# Mutations in an antibody Fv directed at 6-carboxy-5,6,7,8-tetrahydropterin synthase

The site on this bacterial 6-carboxy-5,6,7,8-tetrahydropterin synthase posed a problem of mixed chemistry. Its helices and neighbouring loops displayed acidic and basic side chains among nonpolar patches, so a binder had to accommodate both charges while covering the surface between them. All structures were computed, and each gain, loss or retention of binding was likewise a calculation rather than a measurement.

Target sequence: MGVYEVIVSSRFSARHGVALPGGVMEEPHEHVWVITASFRADELDENGFVIDFTKVQKALNEIVAELEGNDLNKLLANQNGSATAECLAEYLAGKLSQRVGRDVYYVRVSEAPGCSAAFYPTGEGT

Starting Fv: VH: EVQLQQSGPELVKPGASVKISCKASGYNFTSGSINWMKQSPEKSLEWIGEIDAETGEITDNQKFKAKATLTVDKSSSTAYMQLKSLTSEDSAVYYCARGDLEYWGQGTSVTVSS VL: DIVLTQSPASLAVSLGQRATISCRASESVKGKSINFVQWYQQKPGQPPKVLIYAGSYLHSGVPARFSGSGSGTDFSLNIHPVEEDDIAMYFCQQSRKDPWTFGGGTKLEIK

Predicted complex (target, then binder):
Amino acid sequence: MGVYEVIVSSRFSARHGVALPGGVMEEPHEHVWVITASFRADELDENGFVIDFTKVQKALNEIVAELEGNDLNKLLANQNGSATAECLAEYLAGKLSQRVGRDVYYVRVSEAPGCSAAFYPTGEGT
Amino acid sequence: EVQLQQSGPELVKPGASVKISCKASGYNFTSGSINWMKQSPEKSLEWIGEIDAETGEITDNQKFKAKATLTVDKSSSTAYMQLKSLTSEDSAVYYCARGDLEYWGQGTSVTVSS
Amino acid sequence: DIVLTQSPASLAVSLGQRATISCRASESVKGKSINFVQWYQQKPGQPPKVLIYAGSYLHSGVPARFSGSGSGTDFSLNIHPVEEDDIAMYFCQQSRKDPWTFGGGTKLEIK
């Protein structure tokens, strides 16, 4: 049984630091963050879409624009722990789902080529 | 910094029309939508509708379809709501908010009195 | 329309204690895993300020003493410890189905 998937991406520049061994916070440093979001459906709508990815792309761009040029540690200070790619992925998944009125399948956050973290709101399996 | 600046208070007579403005700054206006809400003393907040700032496409609450007209002016990054055929039941504070309702304007008080 | 019923309508809590506000939806506001419920704080003469989105996620910059819980039709906003700055009206809101609707509000006071 097949599943359809729509994927959108966006990028922004922001600073962050993470906790080092011993509990010391790393000095904040600038990254270009690449965000990828996925929506899935078992069936297409009457127009042959999973979701209107133009609407989704607009929503994602709006959300990441709030992060652009900021210190993510300060912006996400109320989220327990450091401003890691994992924490950012979870934050964006909730925000994007709310904005478009439909669950994302995942959000993936990359701060460097070949390195990414993802959050899957359904949490199926480990 | 995202800001939504609404036009000032309105004191109007029954039967008149009023046009409330909502000027956006600090983000790309056409990348999102603007929502409008009504808050009256006797009722909670009510959602009036949403307008796409790029296309002008409207999704509205059927309750307000005949009362409120939503428009945008992309060149000035401003959304508008016109309320027509005003009655005392339209006296309220009206808010605009960006798409996911996380940034709200300061509100516009409309008072309809005879 | 989805009706959101908040309780209590008014709540008086001592400083440092826990305040709990309930929101019940007339039908589920849950997608596959995300609950499409937000919580807002409104101080007199000010617009609402979002506290919680998607049922339980804190909006950026909101103090961690605010928390949201619940699923499906039953949701709660918790404030612990309650501070003087928390005197306000609180609203839940659903974004699962059009028209978006709000709860009737809960007034929090310090006793």
């Amino acid at each position: 049984m097949g599943v359809y998937e729509v994927i959108v991406s966006s990028r922004f520049s922001a600073r962050h630091g993470v906790a080092l061994p011993g509990g010391v916070m790393e000095e904040p440093h600038e990254h270009v963050w690449v965000i990828t979001a996925s929506f899935r459906a078992d069936e297409l709508d009457e127009n042959g879409f999973v979701i209107d990815f133009t609407k989704v792309q607009k929503a994602l761009n709006e959300i990441v624009a709030e992060l652009e040029g900021n210190d993510l540690n300060k912006l996400l200070a109320n989220q327990n722990g450091s401003a890691t790619a994992e924490c950012l992925a979870e934050y964006l998944a909730g925000k994007l789902s709310q904005r478009v009125g439909r669950d994302v399948y995942y959000v993936r956050v990359s701060e460097a080529p070949g390195c990414s973290a993802a959050f899957y709101p359904t949490g199926e399996g480990t | 910094e995202v800001q939504l600046q609404q036009s000032g208070p309105e004191l109007v007579k029954p039967g008149a029309s009023v046009k409330i403005s909502c000027k956006a700054s600090g983000y790309n206006f056409t990348s999102g939508s603007i929502n409008w809400m009504k808050q009256s003393p006797e009722k909670s907040l009510e959602w009036i509708g949403e307008i796409d700032a790029e296309t002008g496409e409207i999704t509205d609450n059927q309750k307000f379809k005949a009362k409120a007209t939503l428009t945008v002016d992309k060149s000035s990054s401003t959304a508008y709501m016109q309320l027509k055929s005003l009655t005392s039941e339209d006296s309220a504070v009206y808010y605009c908010a960006r798409g996911d309702l996380e940034y709200w304007g300061q509100g516009t008080s409309v008072t309809v009195s005879s | 329309d989805i009706v959101l019923t908040q309780s209590p309508a008014s709540l008086a809590v001592s400083l440092g204690q826990r305040a709990t506000i309930s929101c019940r939806a007339s039908e589920s506001v849950k997608g596959k895993s995300i609950n499409f419920v937000q919580w807002y704080q409104q101080k007199p003469g000010q617009p609402p300020k979002v506290l919680i989105y998607a049922g339980s996620y804190l909006h950026s910059g909101v103090p961690a003493r605010f928390s949201g819980s619940g699923s499906g039709t039953d949701f709660s906003l918790n404030i612990h410890p309650v501070e003087e700055d928390d005197i306000a009206m609180y609203f839940c809101q659903q974004s699962r189905k059009d028209p978006w609707t709000f709860g009737g509000g809960t007034k929090l006071e310090i006793k």

Numbering is sequential along each chain and follows no antibody scheme. Binder residues are marked VH or VL, and all others belong to the target. Each candidate was made from, and compared with, the best design up to that point, called the template.

## VH p.Glu102Asp and p.Tyr103Phe

With VH p.Glu102Asp and p.Tyr103Phe, predicted binding was unchanged, and the starting design remained the template. The shorter VH Asp102 lost the salt bridge to Lys95 and still lay near the similarly charged Glu66. VH Phe103 gave up the tyrosine's contact with Glu66. These losses had no evident net cost.

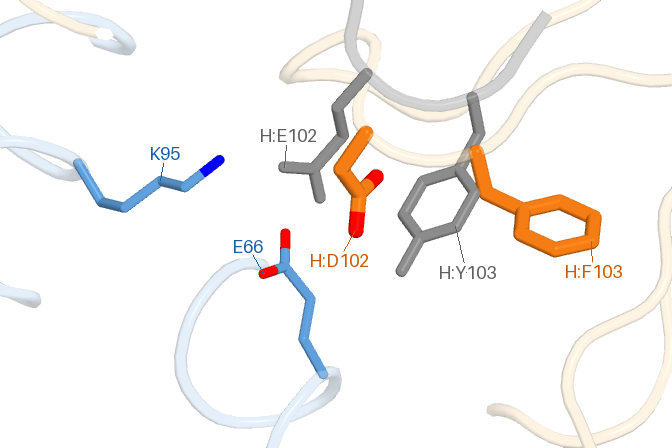
VH p.Glu102Asp and p.Tyr103Phe near Glu66 and Lys95, with old side chains in gray, new ones in orange and target residues in blue. These views use one predicted model apiece and draw its polar contacts as dashes; the description keeps to bonds found in a majority of the models.

## VL p.Tyr53Phe

VL p.Tyr53Phe was predicted to strengthen binding and entered the template. This framework ring still lay against Tyr91, Gly94, Lys95 and Gln98, but lost its hydrogen bond to the Tyr91 backbone. That bond may not have repaid the cost of removing the hydroxyl from water. Meanwhile, Arg99 exchanged VH Ser33 and VH Glu50 for salt bridges with VH Asp100 and VH Glu102.

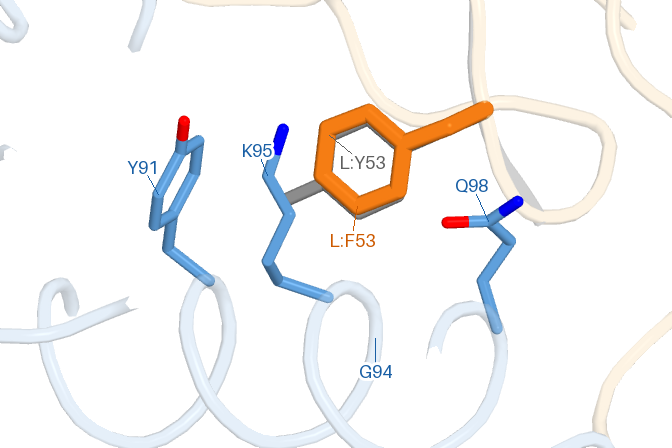
VL p.Tyr53Phe with Tyr91, Gly94, Lys95 and Gln98.

## VH p.Ser31Asp with VL p.Lys32Glu and p.Phe36Tyr

Combining VH p.Ser31Asp with VL p.Lys32Glu and p.Phe36Tyr improved predicted binding, and all three were carried forward. VL Tyr36 preserved the ring's contacts with Gln98, Gly101 and Arg102, reached Ser97, and added hydrogen bonds to Asp103 and the backbone of Arg102 and Asp103. VL Glu32 kept its backbone bond to Asp103 while bringing negative charge near it, and VH position 31 remained peripheral. The tyrosine was a plausible source of the gain but was not tested alone.

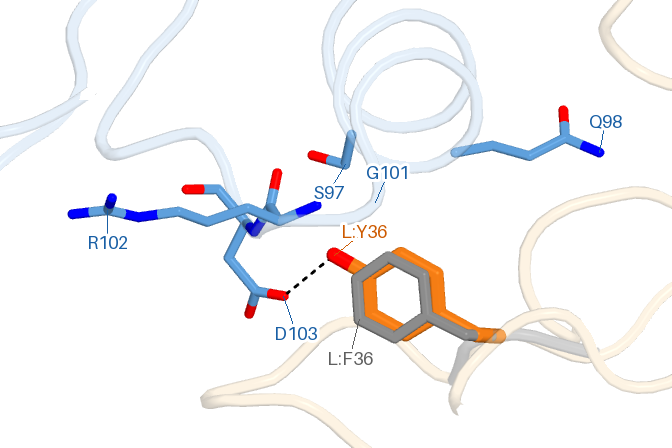
VL p.Phe36Tyr with Ser97, Gln98 and Gly101 to Asp103.

## VL p.Tyr36Lys

Predicted binding was sharply reduced by VL p.Tyr36Lys, which was discarded. The lysine formed a salt bridge with Asp103 and a hydrogen bond to the Ser97 backbone, but abandoned the ring's broad contact with Gln98, Gly101 and Arg102. An ion pair apparently could not offset the lost coverage and the cost of confining a charge.

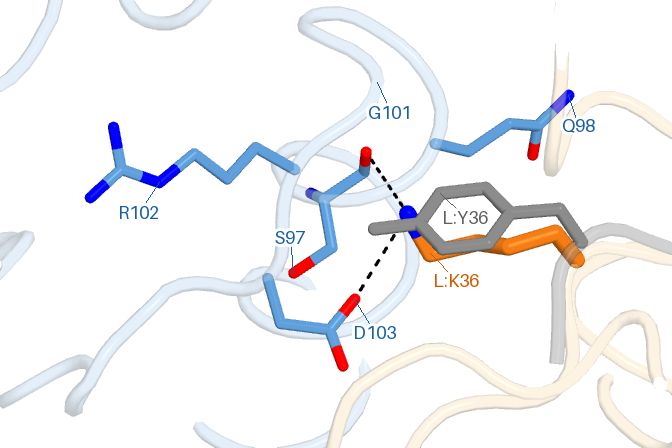
VL p.Tyr36Lys beside Ser97, Gln98 and Gly101 to Asp103.

## VL p.Leu58Met

VL p.Leu58Met left predicted binding unchanged and was not retained. Like leucine, methionine rested against Asn78 and bonded to Gln79 through its own backbone, an interaction that requires no particular side chain.

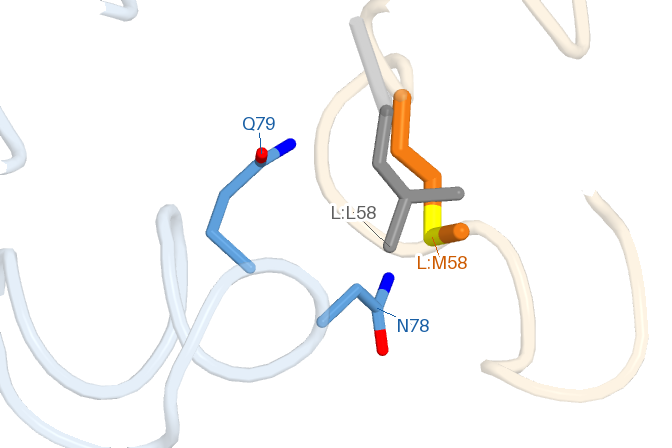
VL p.Leu58Met next to Asn78 and Gln79.

## VL p.Ile34Arg

VL p.Ile34Arg was predicted to weaken binding greatly, so the template stood. The isoleucine had nestled against Ser97, Asp103 and Pro121, with its backbone bonded to Asp103. The candidate could not be placed reliably on the target, leaving its contacts unknown. A long, charged side chain was probably a poor fit for this space.

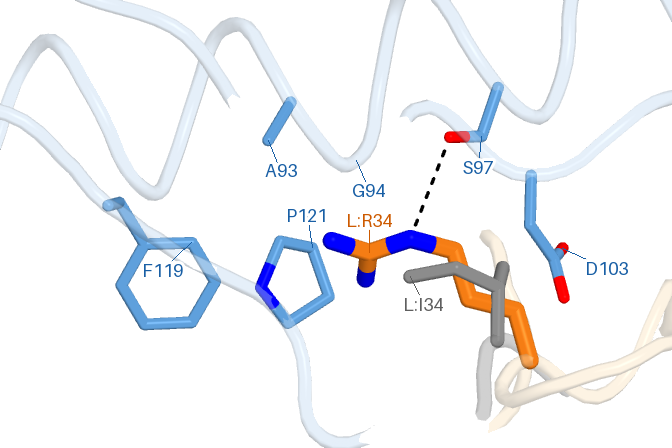
VL p.Ile34Arg with Gly94, Ser97, Asp103, Phe119 and Pro121.

## VL p.Ala54Thr, p.Tyr57Trp and p.Leu58Arg

For VL p.Ala54Thr, p.Tyr57Trp and p.Leu58Arg together, predicted binding was unchanged, and none was adopted. VL Thr54 still touched Gly94, while VL Trp57 stayed on Glu90 and traded Gly94 for Tyr91. VL Arg58 maintained contact with Asn78 but lost the backbone bond to Gln79. CDR-L2 seemed tolerant of larger residues, although opposing effects could have cancelled.

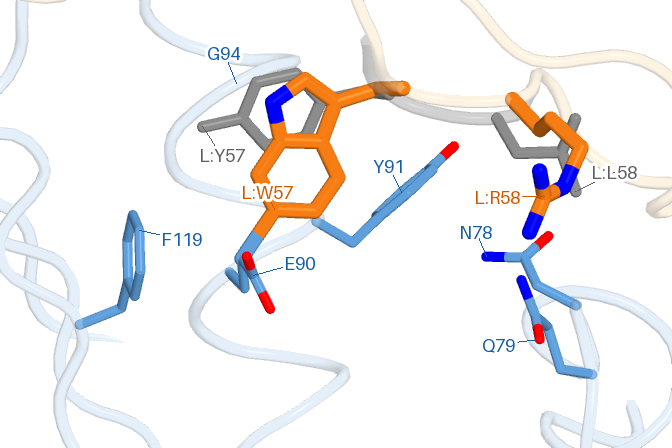
VL p.Tyr57Trp and p.Leu58Arg near Asn78, Gln79, Glu90 and Tyr91.

## VL p.Tyr36Arg and p.His59Met

The candidate carrying VL p.Tyr36Arg and p.His59Met showed a large reduction in predicted binding and was set aside. VL Arg36 paired with Asp103, bonded to the Ser97 backbone and touched Gly101, but lost Gln98 and Arg102. VL Met59 gained a backbone bond to Asn78, where the histidine had only grazed Tyr91 and Lys95. The resemblance to the lysine candidate implicated VL position 36 without isolating it.

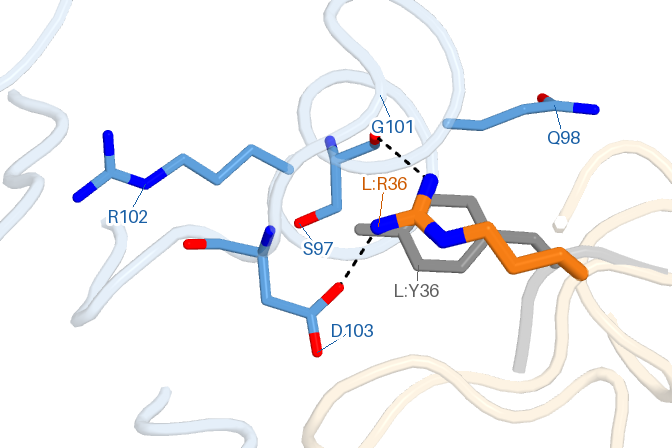
VL p.Tyr36Arg with Ser97, Gln98 and Gly101 to Asp103.

## VL p.Arg96Lys

Predicted binding was unchanged after VL p.Arg96Lys, and the arginine stayed. It had merely brushed Gly101, and the lysine made no persistent contact, consistent with a position at the margin of the interface.

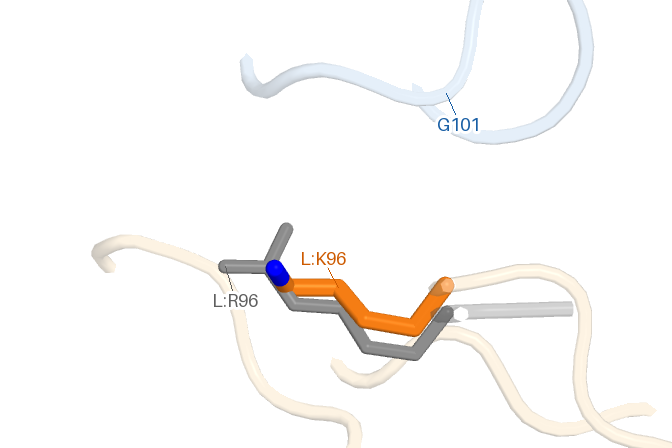
VL p.Arg96Lys and Gly101.

## VH p.Glu54Tyr with VL p.His59Met and p.Ser60Trp

VH p.Glu54Tyr with VL p.His59Met and p.Ser60Trp made no appreciable difference to predicted binding, and the template was kept. VL Trp60 extended the serine's contact with Leu75 to Glu66, Leu67, Leu76 and Tyr91, also hydrogen bonding to Tyr91. VL Met59 again bonded to Asn78 through its backbone. VH Tyr54, however, forfeited the salt bridge to Lys58, which may have offset these gains.

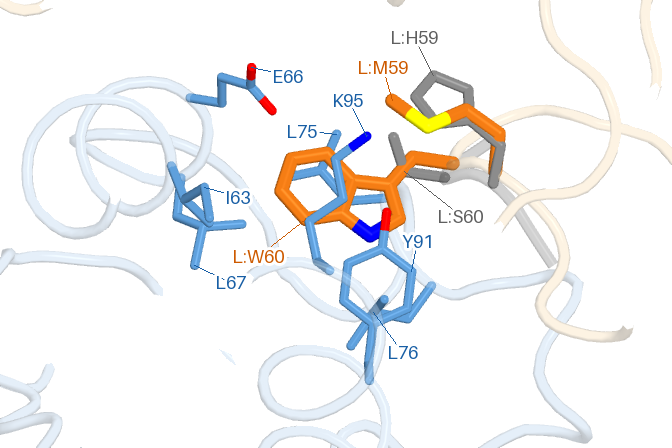
VL p.Ser60Trp and p.His59Met among Glu66, Leu67, Leu75, Leu76 and Tyr91.

## VL p.Phe53Tyr

VL p.Phe53Tyr reduced predicted binding, so phenylalanine was retained. The hydrogen bond to the Tyr91 backbone returned, but the ring lost contact with Gln98. Both directions of this exchange thus favored the ring without a hydroxyl, suggesting that nonpolar fit mattered more here than the extra bond.

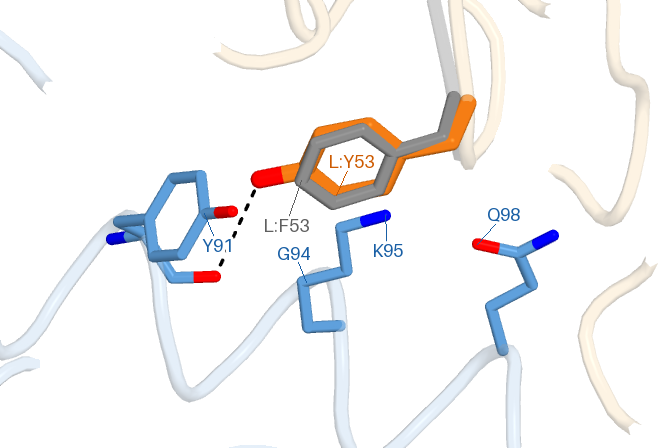
VL p.Phe53Tyr against Tyr91, Gly94, Lys95 and Gln98.

## VH p.Gly99Ser

With VH p.Gly99Ser, predicted binding was improved, and this candidate became the template. The glycine had made no lasting contact, whereas serine hydrogen bonded to Glu62 and lay against the target's Arg99. Adjacent VH Arg98 also gained contact with Glu62. A small hydroxyl side chain appeared well suited to the gap between these opposite target charges.

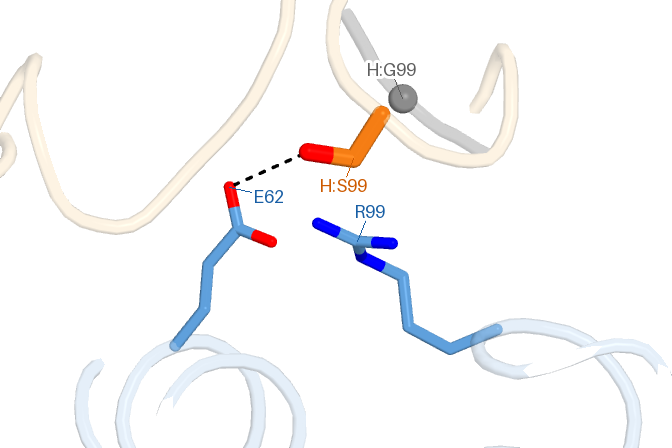
VH p.Gly99Ser with the target's Glu62 and Arg99.

## VH p.Ser99Thr and p.Asp100Leu with VL p.Tyr36Val

VH p.Ser99Thr and p.Asp100Leu with VL p.Tyr36Val left predicted binding unchanged and were not carried forward. VH Thr99 preserved the bond to Glu62. VH Leu100 lost the Arg99 salt bridge, which VH Glu50 took up, and gained contact with Ile63 and Lys95. VL Val36 touched only Gln98 and Gly101, without the tyrosine's hydrogen bonds. Either the leucine compensated, or a small neutral residue was tolerable at VL position 36.

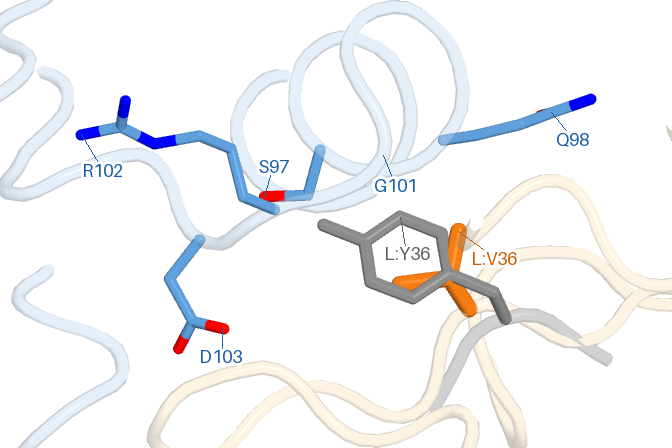
VL p.Tyr36Val beside Ser97, Gln98 and Gly101 to Asp103.

## VH p.Glu54Asp with VL p.Ser95Gly

The pair VH p.Glu54Asp and VL p.Ser95Gly was predicted to strengthen binding, and both joined the template. VH Asp54 kept the salt bridge to Lys58, while VH Asp52 lost its own. VL Gly95 gave up a marginal contact with Gln98, which gained hydrogen bonds from VH Asp100 and the VL Ala54 backbone. Removing the serine may have let Gln98 settle, but neither mutation could be credited separately.

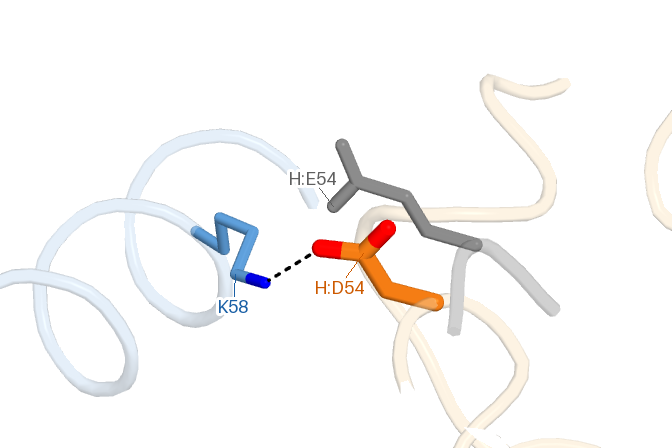
VH p.Glu54Asp and Lys58.

## VH p.Asp31Ser and p.Ser99Ala

VH p.Asp31Ser and p.Ser99Ala together reduced predicted binding and were dropped. VH Ala99 still touched Arg99 but could not form the serine's hydrogen bonds to Glu62 and Arg99. VH Ser31 rested on Glu62, where the aspartate had only skimmed the helix. Loss of the VH Ser99 hydroxyl was the likelier cause, in keeping with the glycine and threonine results, though it was not isolated.

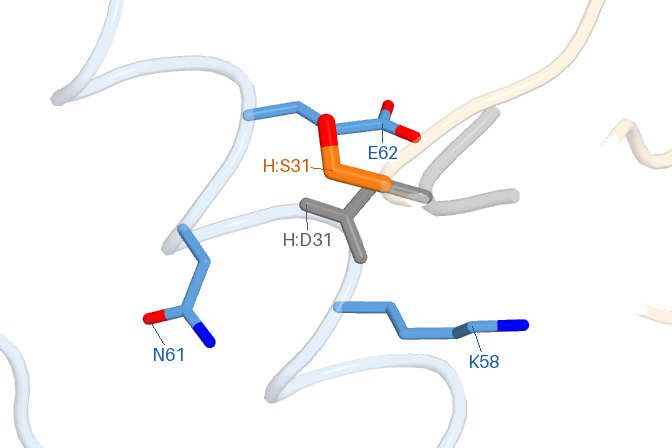
VH p.Asp31Ser near Lys58, Asn61 and Glu62.

## VH p.Tyr103Asn with VL p.Ser33Ala and p.Tyr57Leu

Predicted binding was improved by VH p.Tyr103Asn with VL p.Ser33Ala and p.Tyr57Leu, and all three were kept. VH Asn103 no longer engaged Glu66. VL Ala33 lost a hydrogen bond to the Pro121 backbone but still touched Pro121 and Thr122 and kept its backbone bond to Asp103. VL Leu57 stayed against Glu90 without hydrogen bonding to it. These mostly subtractive changes did not explain the gain.

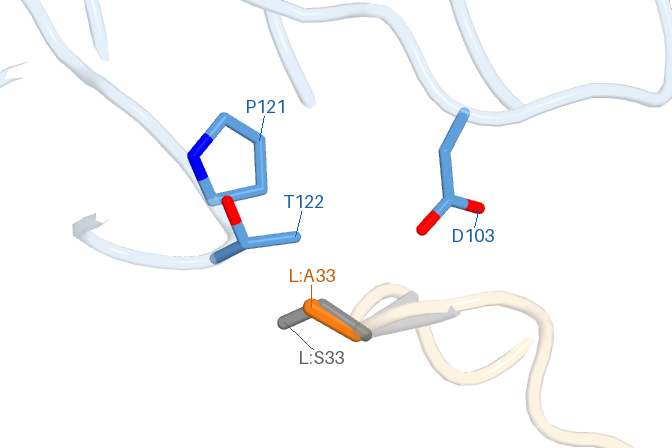
VL p.Ser33Ala with Asp103, Pro121 and Thr122.

## The final design

The last candidate was the best overall, with a confidently modelled interface and predicted binding greatly improved over the start. It carried VH p.Ser31Asp, p.Glu54Asp, p.Gly99Ser and p.Tyr103Asn, and VL p.Lys32Glu, p.Ser33Ala, p.Phe36Tyr, p.Tyr53Phe, p.Tyr57Leu and p.Ser95Gly.

Final Fv: VH: EVQLQQSGPELVKPGASVKISCKASGYNFTDGSINWMKQSPEKSLEWIGEIDADTGEITDNQKFKAKATLTVDKSSSTAYMQLKSLTSEDSAVYYCARSDLENWGQGTSVTVSS VL: DIVLTQSPASLAVSLGQRATISCRASESVKGEAINYVQWYQQKPGQPPKVLIFAGSLLHSGVPARFSGSGSGTDFSLNIHPVEEDDIAMYFCQQGRKDPWTFGGGTKLEIK

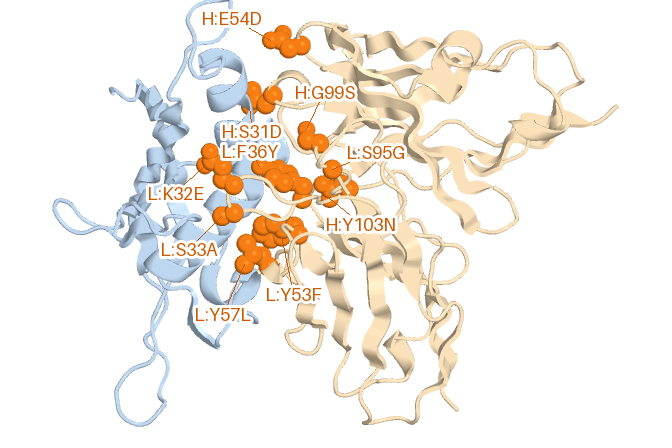
The final complex, with the target in pale blue, the binder in pale orange and side chains differing from the start as orange spheres.

## What the predictions favored at this site

On the light chain, the predictions favored uncharged side chains over the surface from Tyr91 to Asp103. Phenylalanine suited VL position 53, across Tyr91, Gly94, Lys95 and Gln98. Tyrosine suited VL position 36, where its hydroxyl found partners in the Arg102–Asp103 loop. VL Ile34 filled the space beside Pro121, and the backbone of VL residues 32 to 34 held Asp103.

On the heavy chain, they favored a small hydroxyl residue at VH position 99, facing Glu62. Complementary charges surrounded it: VH Asp54 met Lys58, VH Glu57 met Lys55, VH Arg98 met Glu62 and Glu66, and VH Asp100 and VH Glu102 met Arg99, the latter also reaching Lys95. These salt bridges were not tested individually, and some were lost in combinations without net cost.

The choices to avoid were arginine at VL position 34, a basic residue at VL position 36 despite nearby Asp103, tyrosine at VL position 53, and probably loss of the hydroxyl at VH position 99. VL positions 58 and 96 accepted conservative changes. Overall, the predictions favored side chains that fitted their local surface, and an added hydrogen bond or salt bridge was not in itself enough.